Student: The target is a peptidase C-terminal archaeal/bacterial domain-containing protein from unclassified Acidobacteriota, possibly just one domain of it, and the binder is a 73-residue minibinder.

Target: MLMRRSLSILLLLLAGCGGNTTTAPTTSTDTGSTTTVSAPTTSEVWTSVLPVGGFKFYSFAVAVNGTVNITLTQARGQFVPSTVQLAIGVGQPSGTDCTTTQTVTAAASATPQVTTTLGPGTYCARVADIGNLFAPATFVVQIDHP

Starting binder: NIPYSYEREYDPDRDEYHDYFYSRATGRLRLFIRRFRDRDGRDYRIYYYFNSNGDLYAIEYEDDYDRYVYDVQ

Backbone model:
Amino acid sequence: MLMRRSLSILLLLLAGCGGNTTTAPTTSTDTGSTTTVSAPTTSEVWTSVLPVGGFKFYSFAVAVNGTVNITLTQARGQFVPSTVQLAIGVGQPSGTDCTTTQTVTAAASATPQVTTTLGPGTYCARVADIGNLFAPATFVVQIDHP
Amino acid sequence: NIPYSYEREYDPDRDEYHDYFYSRATGRLRLFIRRFRDRDGRDYRIYYYFNSNGDLYAIEYEDDYDRYVYDVQ
């Protein structure tokens, strides 16, 4: 059986505050959280090939302060296990690389491996082999940011 | 140039084929595959993945219909 991550997280699409802001009774002091109106979340999908011993990065722009999620959703290839652990990070572009401020080692998942709060600016997501690849891996990263 | 060398062996006691993939740079085993038939006649494969340090880090089972994954710590 292939390991298949459930996409039950589709329920998160219902968490948006759209439309209800016009009904004052739902205000709420109970919603005194700082996540008041979700800025439109931009979802970028990045597909690339990770060479053995190498890295790739992808730059994205954050328009307003908010939550950034980086999700390695797939890593596949001939002679690449579906559970392969790679380095996944977020940082700022610096010349020919991405200088990461946060990095985790993880396998592909439907749940973000990196979650952080970033202000307006240009950032990058980075995926790197940590010695696990024997052959190149095709990967998919989803980047959700304000 | 292929960055690995490859051998296949037959194990008559288990009726299995064994594939070995070695790094040409280091000579270390990087991938080992057992290929065999279960008692229901299904063909399946067990993949053993080794990192560049030679540590086993992943095992995958695959048959003609499904693939199963086991974490290695």
């Amino acid at each position: 059986m292939l390991m298949r991550r459930s996409l039950s997280i589709l329920l998160l699409l219902l968490a948006g505050c759209g439309g209800n802001t016009t009904t004052a009774p739902t205000t709420s002091t109970d919603t005194g959280s700082t996540t008041t109106v979700s800025a439109p979340t931009t979802s970028e999908v990045w597909t690339s090939v990770l060479p053995v011993g190498g890295f790739k990065f992808y730059s994205f722009a954050v328009a307003v302060n908010g939550t950034v999620n980086i999700t390695l959703t797939q890593a596949r290839g001939q002679f690449v296990p579906s559970t392969v652990q790679l380095a996944i990070g977020v940082g700022q572009p610096s010349g020919t690389d991405c200088t990461t401020t946060q990095t985790v080692t993880a396998a592909a998942s439907a749940t973000p491996q990196v979650t952080t709060t970033l202000g307006p600016g240009t950032y990058c997501a980075r995926v790197a082999d940590i010695g696990n690849l024997f052959a190149p891996a095709t990967f998919v990263v989803q980047i959700d940011h304000p | 140039n292929i960055p690995y060398s490859y051998e296949r062996e037959y194990d008559p006691d288990r009726d299995e084929y064994h594939d070995y993939f070695y790094s040409r740079a280091t000579g270390r085993l990087r991938l080992f595959i057992r290929r065999f038939r279960d008692r229901d006649g299904r063909d399946y494969r067990i993949y053993y993945y080794f990192n560049s340090n030679g540590d086993l880090y992943a095992i995958e089972y695959e048959d003609d219909y499904d693939r199963y994954v086991y974490d290695v710590q």

How do they sit together?

Tutor: Every structure and every effect on binding here is computed, with nothing measured. The binder's strands face two target loops, one around F79 to V84 and the other from G131 to F134. Binder Y4, F21, R30 and L31 gather around target F134, while Y49, Y57, A58 and E60 meet target P81. Binder N51 and S52, in a loop, touch target N132 and G131 respectively.

Student: What does Y57F do as the first step?

Tutor: Predicted affinity increases, making this the running best. On strand 5, the tyrosine lies against target P81, V84 and N132 and hydrogen bonds to the N132 backbone. Phenylalanine keeps the packing without that bond. The pose also shifts: binder Y4 gains a hydrogen bond to the target's F134 backbone, Y47 reaches target F79, and D71 bonds to target T83, while some other packing is lost. The ring seems to matter more than its hydroxyl, perhaps because the binder can settle differently without it.

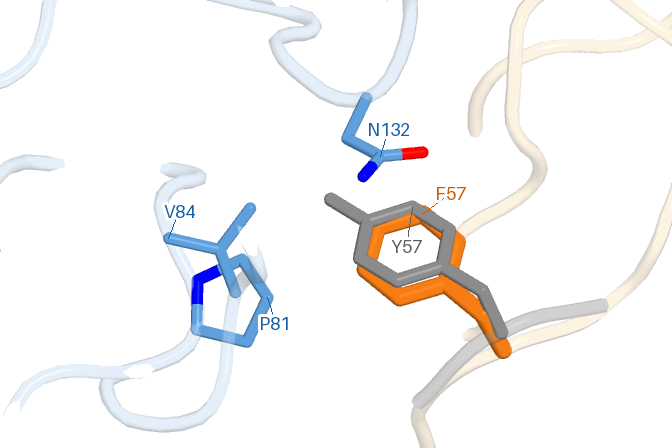
Y57F beside target P81, V84 and N132, with the old side chain gray, the new one orange and target residues blue. Dashes in these pictures mark polar contacts in a single prediction; the text counts only contacts that most of the models share.

Student: What about F21Y, F57Q and D66E together?

Tutor: Computed binding goes down sharply, and no reliable pose emerges. Binder F21 on strand 2 had touched target F134, F57 had covered target P81, V84 and N132, and loop residue D66 had no lasting contact. Losing the ring at 57 is a plausible cause, but this step cannot separate the mutations.

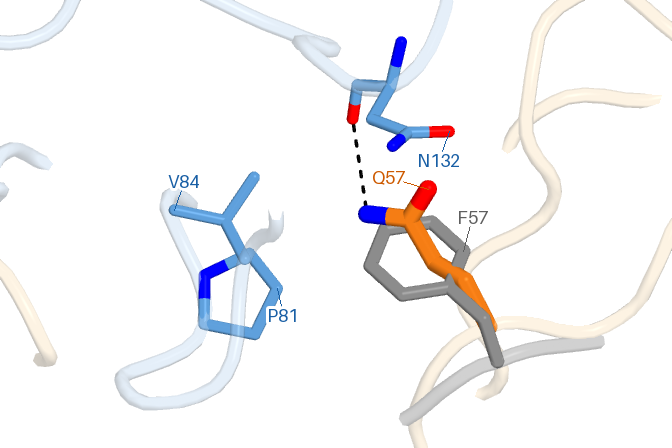
F57Q with target P81, V84 and N132.

Student: And F57Q alone?

Tutor: It ranks far worse, again without a dependable pose, so this mutation is enough to do the damage. A flexible, polar glutamine is probably a poor substitute for a broad ring against the nonpolar faces of target P81 and V84. F57 stays.

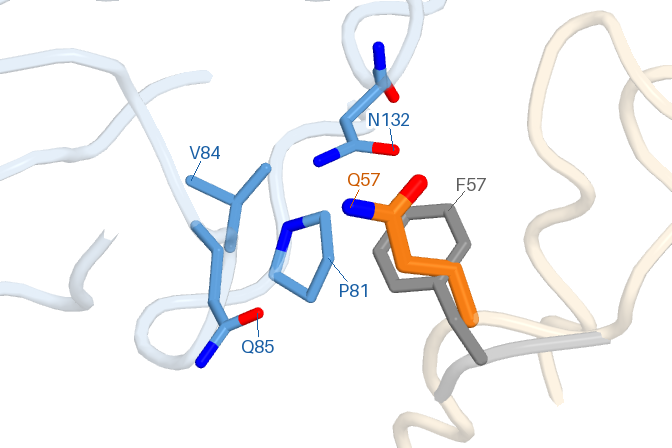
F57Q laid onto the earlier pose, near target P81, V84, Q85 and N132.

Student: How do F21Y, S52N, D66E and D71A fare?

Tutor: They come out ahead in the prediction, and all four enter the running best. Binder Y21 still rests on target F134, N52 keeps the backbone-to-backbone hydrogen bond with target G131, and E66 makes no lasting contact. On strand 6, A71 touches target T83 without the aspartate's hydrogen bond, and binder R30 loses its bond to target G131. Removing a charge beside T83 may help, but no single mutation can take the credit.

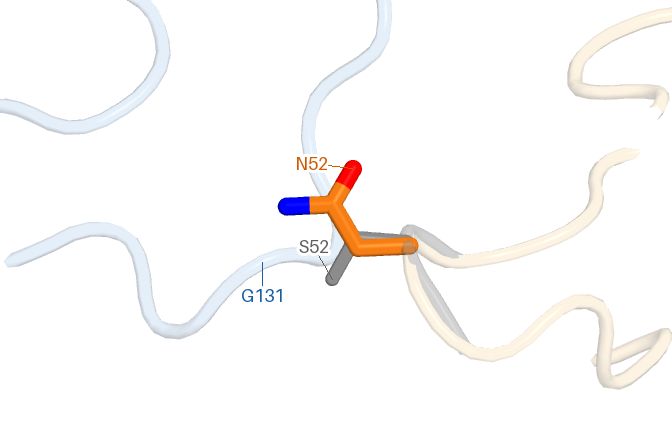
S52N beside target G131, with the old binder laid onto the new pose.

Student: What happens with R39D and R67Q?

Tutor: Predicted affinity decreases, so both arginines stay. Neither binder position, 39 in a loop or 67 on strand 6, holds a steady contact before or after. The binder becomes more negative, but the contacts do not explain the loss.

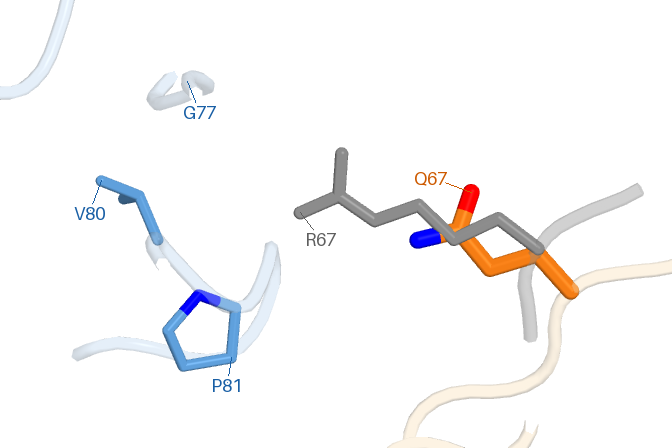
R67Q with target G77, V80 and P81.

Student: Suppose we take I2S, F32L and R35Y.

Tutor: That ranks better and becomes the running best. Binder position 2 is in a loop, and 32 and 35 are on strand 3. None engages the target in either design, so any benefit is presumably indirect, perhaps through the binder's own fold.

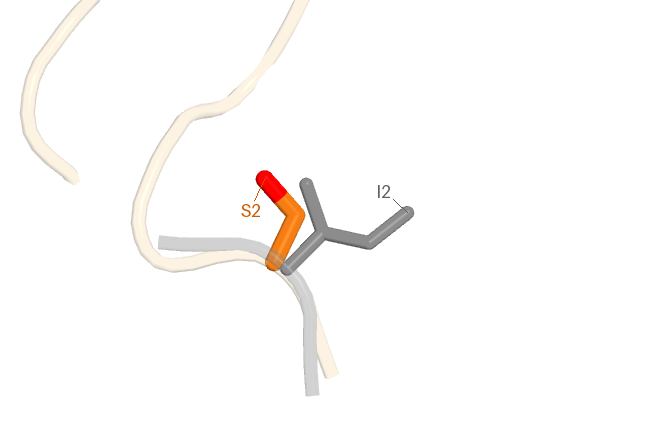
I2S with the old binder laid onto the new pose, and no target residue near enough to draw.

Student: How about Y4H, Y49F, E60M and V69I?

Tutor: The variant falls far behind in the prediction, and the pose moves. On strand 1, H4 still touches target F134, but its hydrogen bond goes to the backbone of G131 instead of F134. On strand 4, F49 keeps target P81 but trades F79 for F134. Binder M60 only grazes the target, much as E60 did, and I69 leaves target T83 for P81 and S82. These contacts seem to suit the loops less well, though the blame cannot be divided.

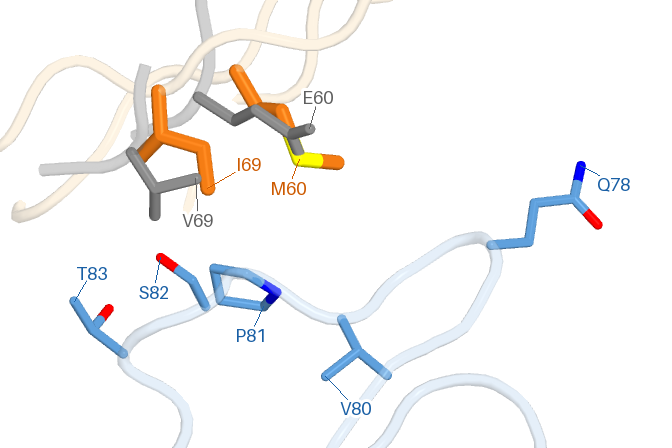
V69I and E60M with target Q78, V80, P81, S82 and T83.

Student: What do L31V and Y49L give?

Tutor: A large drop in computed binding, with no trustworthy pose. In the running best, L31 on strand 3 touches both target phenylalanines, F79 and F134, while Y49 spans target F79 and P81. Both replacements are hydrophobic but smaller, so they may leave gaps between the loops.

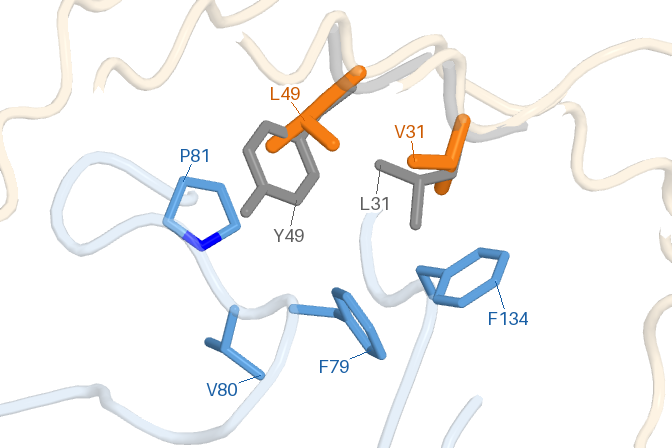
Y49L and L31V laid onto the earlier pose, with target F79, V80, P81 and F134.

Student: And E9R, L56E and V69A?

Tutor: Predicted affinity is about the same, and the running best stands. Binder positions 9, on strand 1, and 56, in a loop, stay out of contact. On strand 6, V69 had pressed against target T83, whereas alanine just brushes S82 and T83. Binder E60 gains packing on target P81 and a hydrogen bond to the S82 backbone, which may compensate.

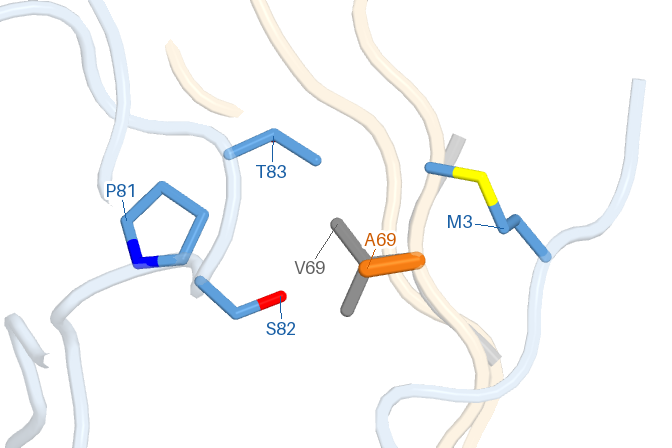
V69A with target M3, P81, S82 and T83.

Student: Where do Y44A and N53R leave us?

Tutor: Computed binding goes up, and both join the running best. Binder position 44 is on strand 4, and 53 follows N52 in its loop. Neither has a stable target contact, with the old side chain or the new, so the contacts leave this gain unexplained.

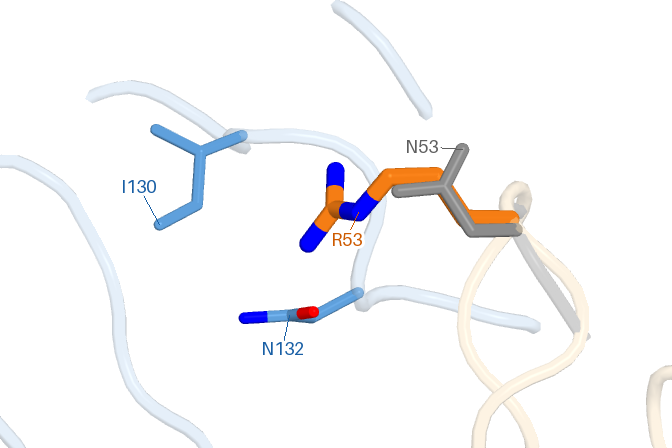
N53R with target I130 and N132.

Student: What is the result of L31F, N51Q, F57Y and A71E?

Tutor: It ranks far worse, and the prediction cannot place the binder with confidence. All four positions had touched the target: L31 at F79 and F134, N51 at N132, F57 at P81, V84 and N132, and A71 at T83. Every replacement is larger, so crowding is possible, but no culprit is isolated here.

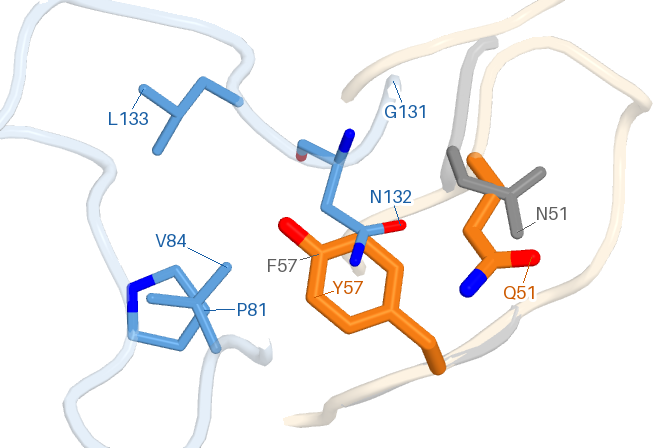
F57Y and N51Q laid onto the earlier pose, with target P81, V84, G131, N132 and L133.

Student: How does the set Y21F, Y68V and A71H compare?

Tutor: It comes out behind in the prediction. Either ring at binder position 21 lies on target F134, and position 68 on strand 6 has no steady contact either way. Histidine at 71 hardly reaches target T83, where alanine had packed. That may hint at a poorer fit, though the other mutations could contribute.

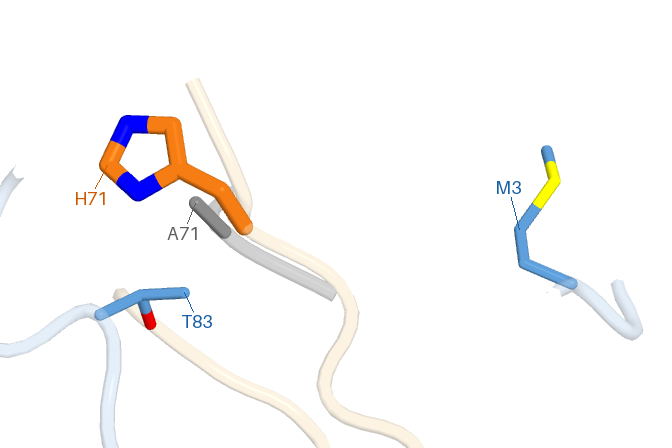
A71H with target M3 and T83.

Student: What about L31F by itself?

Tutor: Predicted affinity decreases steeply, and no convincing pose remains. Leucine fits against target F79 and F134 together, and a rigid, larger ring probably cannot use the same space. Being hydrophobic is evidently not enough. This mutation could also account for the earlier loss in the set that included it.

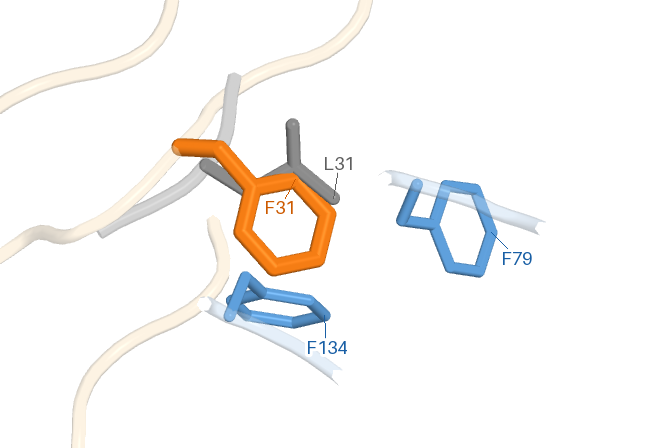
L31F laid onto the earlier pose, with target F79 and F134.

Student: And F57Y with D63S and A71S?

Tutor: Computed binding goes down a long way. Binder Y57 keeps the packing of F57 and regains the hydrogen bond to the target's N132 backbone. S71 bonds to target T83 where alanine had packed, loop position 63 stays out of contact, and binder Y68 picks up target M3. Added hydrogen bonds need not help, since polar groups must give up water to form them. The result agrees with the first step's preference for phenylalanine, without isolating it.

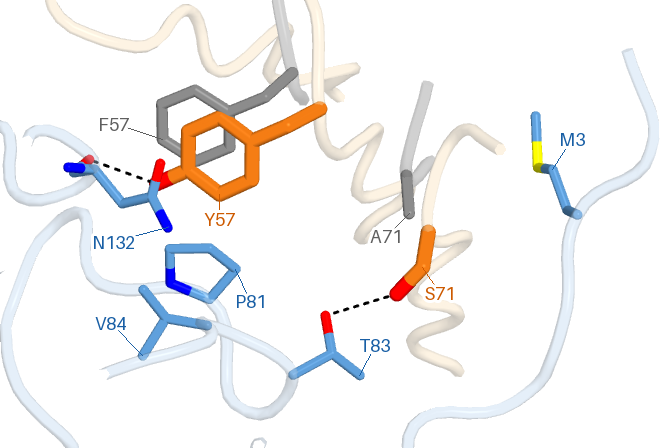
F57Y and A71S with target M3, P81, T83, V84 and N132.

Student: What comes of R30L, N52K, F57I and Y68F?

Tutor: The design ranks far worse and has no reliable pose. On strand 3, binder R30 had lain along target F134 and hydrogen bonded to the L133 backbone, a bond leucine's side chain cannot make. N52 had paired with target G131, and isoleucine removes the ring at 57, while position 68 had no regular contact. Several of these could be responsible.

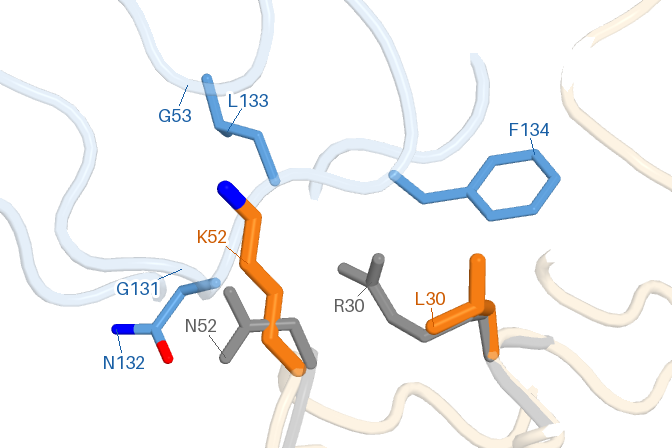
R30L and N52K laid onto the earlier pose, with target G53, G131, N132, L133 and F134.

Student: How do Y49V and N52T do?

Tutor: They land far behind in the prediction, with the binder's placement uncertain. Valine probably cannot span target F79 and P81 as Y49 does. Threonine, branched close to the backbone, might also disturb the binder loop that pairs with target G131. Either or both could matter.

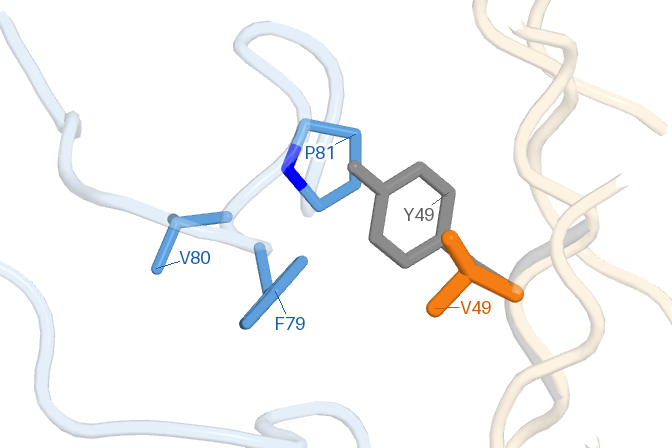
Y49V laid onto the earlier pose, with target F79, V80 and P81.

Student: What about Y4F and A71L?

Tutor: Predicted affinity decreases greatly, and the pose shifts. Binder F4 still touches target F134 but has no hydroxyl to bond to its backbone. L71 still meets target T83, with more bulk. The lost bond may have anchored the pose, or the leucine may push it aside.

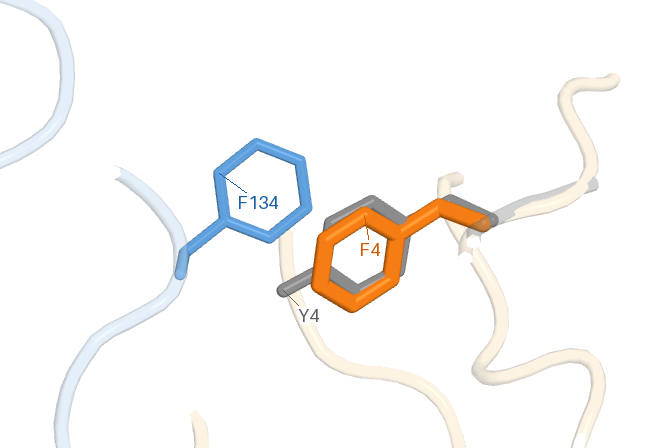
Y4F beside target F134, with the old binder laid onto the new pose.

Student: And Y21F, L32F, N52S and A71T?

Tutor: Computed binding goes down. Binder F21 stays on target F134, and F32 remains out of contact. S52 keeps the backbone pairing with target G131 and adds another hydrogen bond to it, while T71 replaces packing on target T83 with a hydrogen bond. Again, extra polar contacts bring no net gain, and the cause is unresolved.

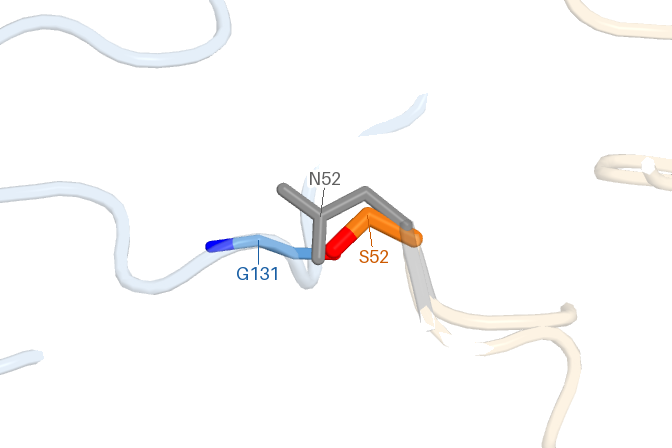
N52S beside target G131.

Student: What does Y70F do?

Tutor: It ranks about level with the running best, so Y70 stays. Neither ring at this strand 6 position holds a target contact, which may be why the hydroxyl makes little difference.

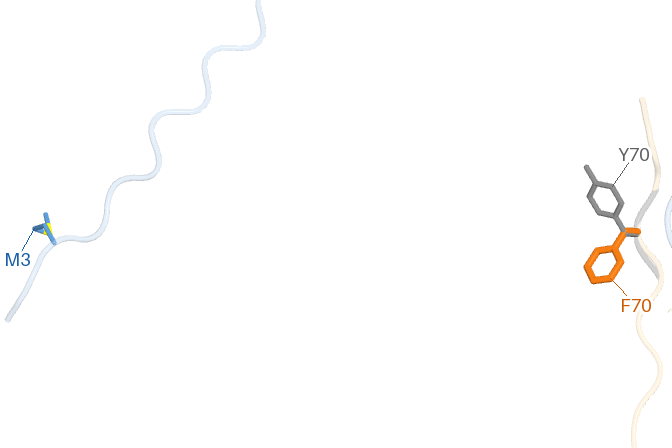
Y70F with target M3.

Student: Which design is best overall?

Tutor: The one reached with Y44A and N53R, which also carries I2S, F21Y, F32L, R35Y, S52N, Y57F, D66E and D71A. It ranks far better than the start, with a confidently predicted interface.

Final binder: NSPYSYEREYDPDRDEYHDYYYSRATGRLRLLIRYFRDRDGRDARIYYYFNNRGDLFAIEYEDDYERYVYAVQ

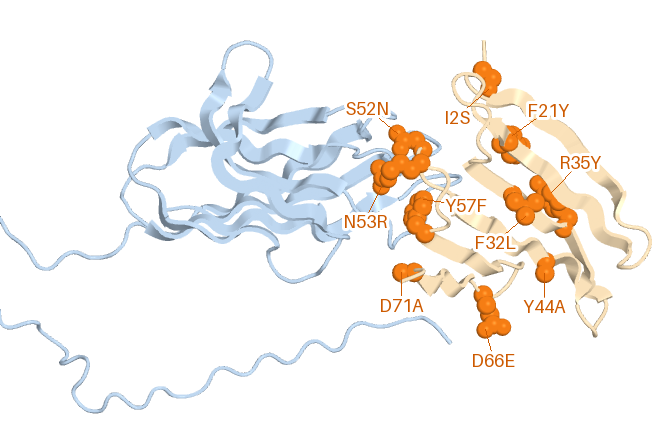
The final complex, with the target pale blue, the binder pale orange and side chains that differ from the start as orange spheres.

Student: So what does this target want from a binder?

Tutor: The predictions favor well-fitted nonpolar packing on its two loops. The clearest preferences are binder F57, against target P81, V84 and N132, and binder L31, against target F79 and F134. Avoid glutamine at 57 and phenylalanine at 31, and prefer F57 to tyrosine.

The rest comes from grouped mutations and is less certain. The predictions favor Y49 across target F79 and P81, with binder I33 and Y47 also on F79 and A58 on P81. Around target F134 they favor an aromatic residue at 21, with Y4 and R30 hydrogen bonding to the target backbone. Binder N51 meets target N132, N52 pairs with target G131, and V69 and a small A71 face target T83. Be wary of shrinking position 49, removing the hydroxyl of Y4, or putting bulk or polarity at 71, and do not expect an added hydrogen bond to raise predicted affinity by itself.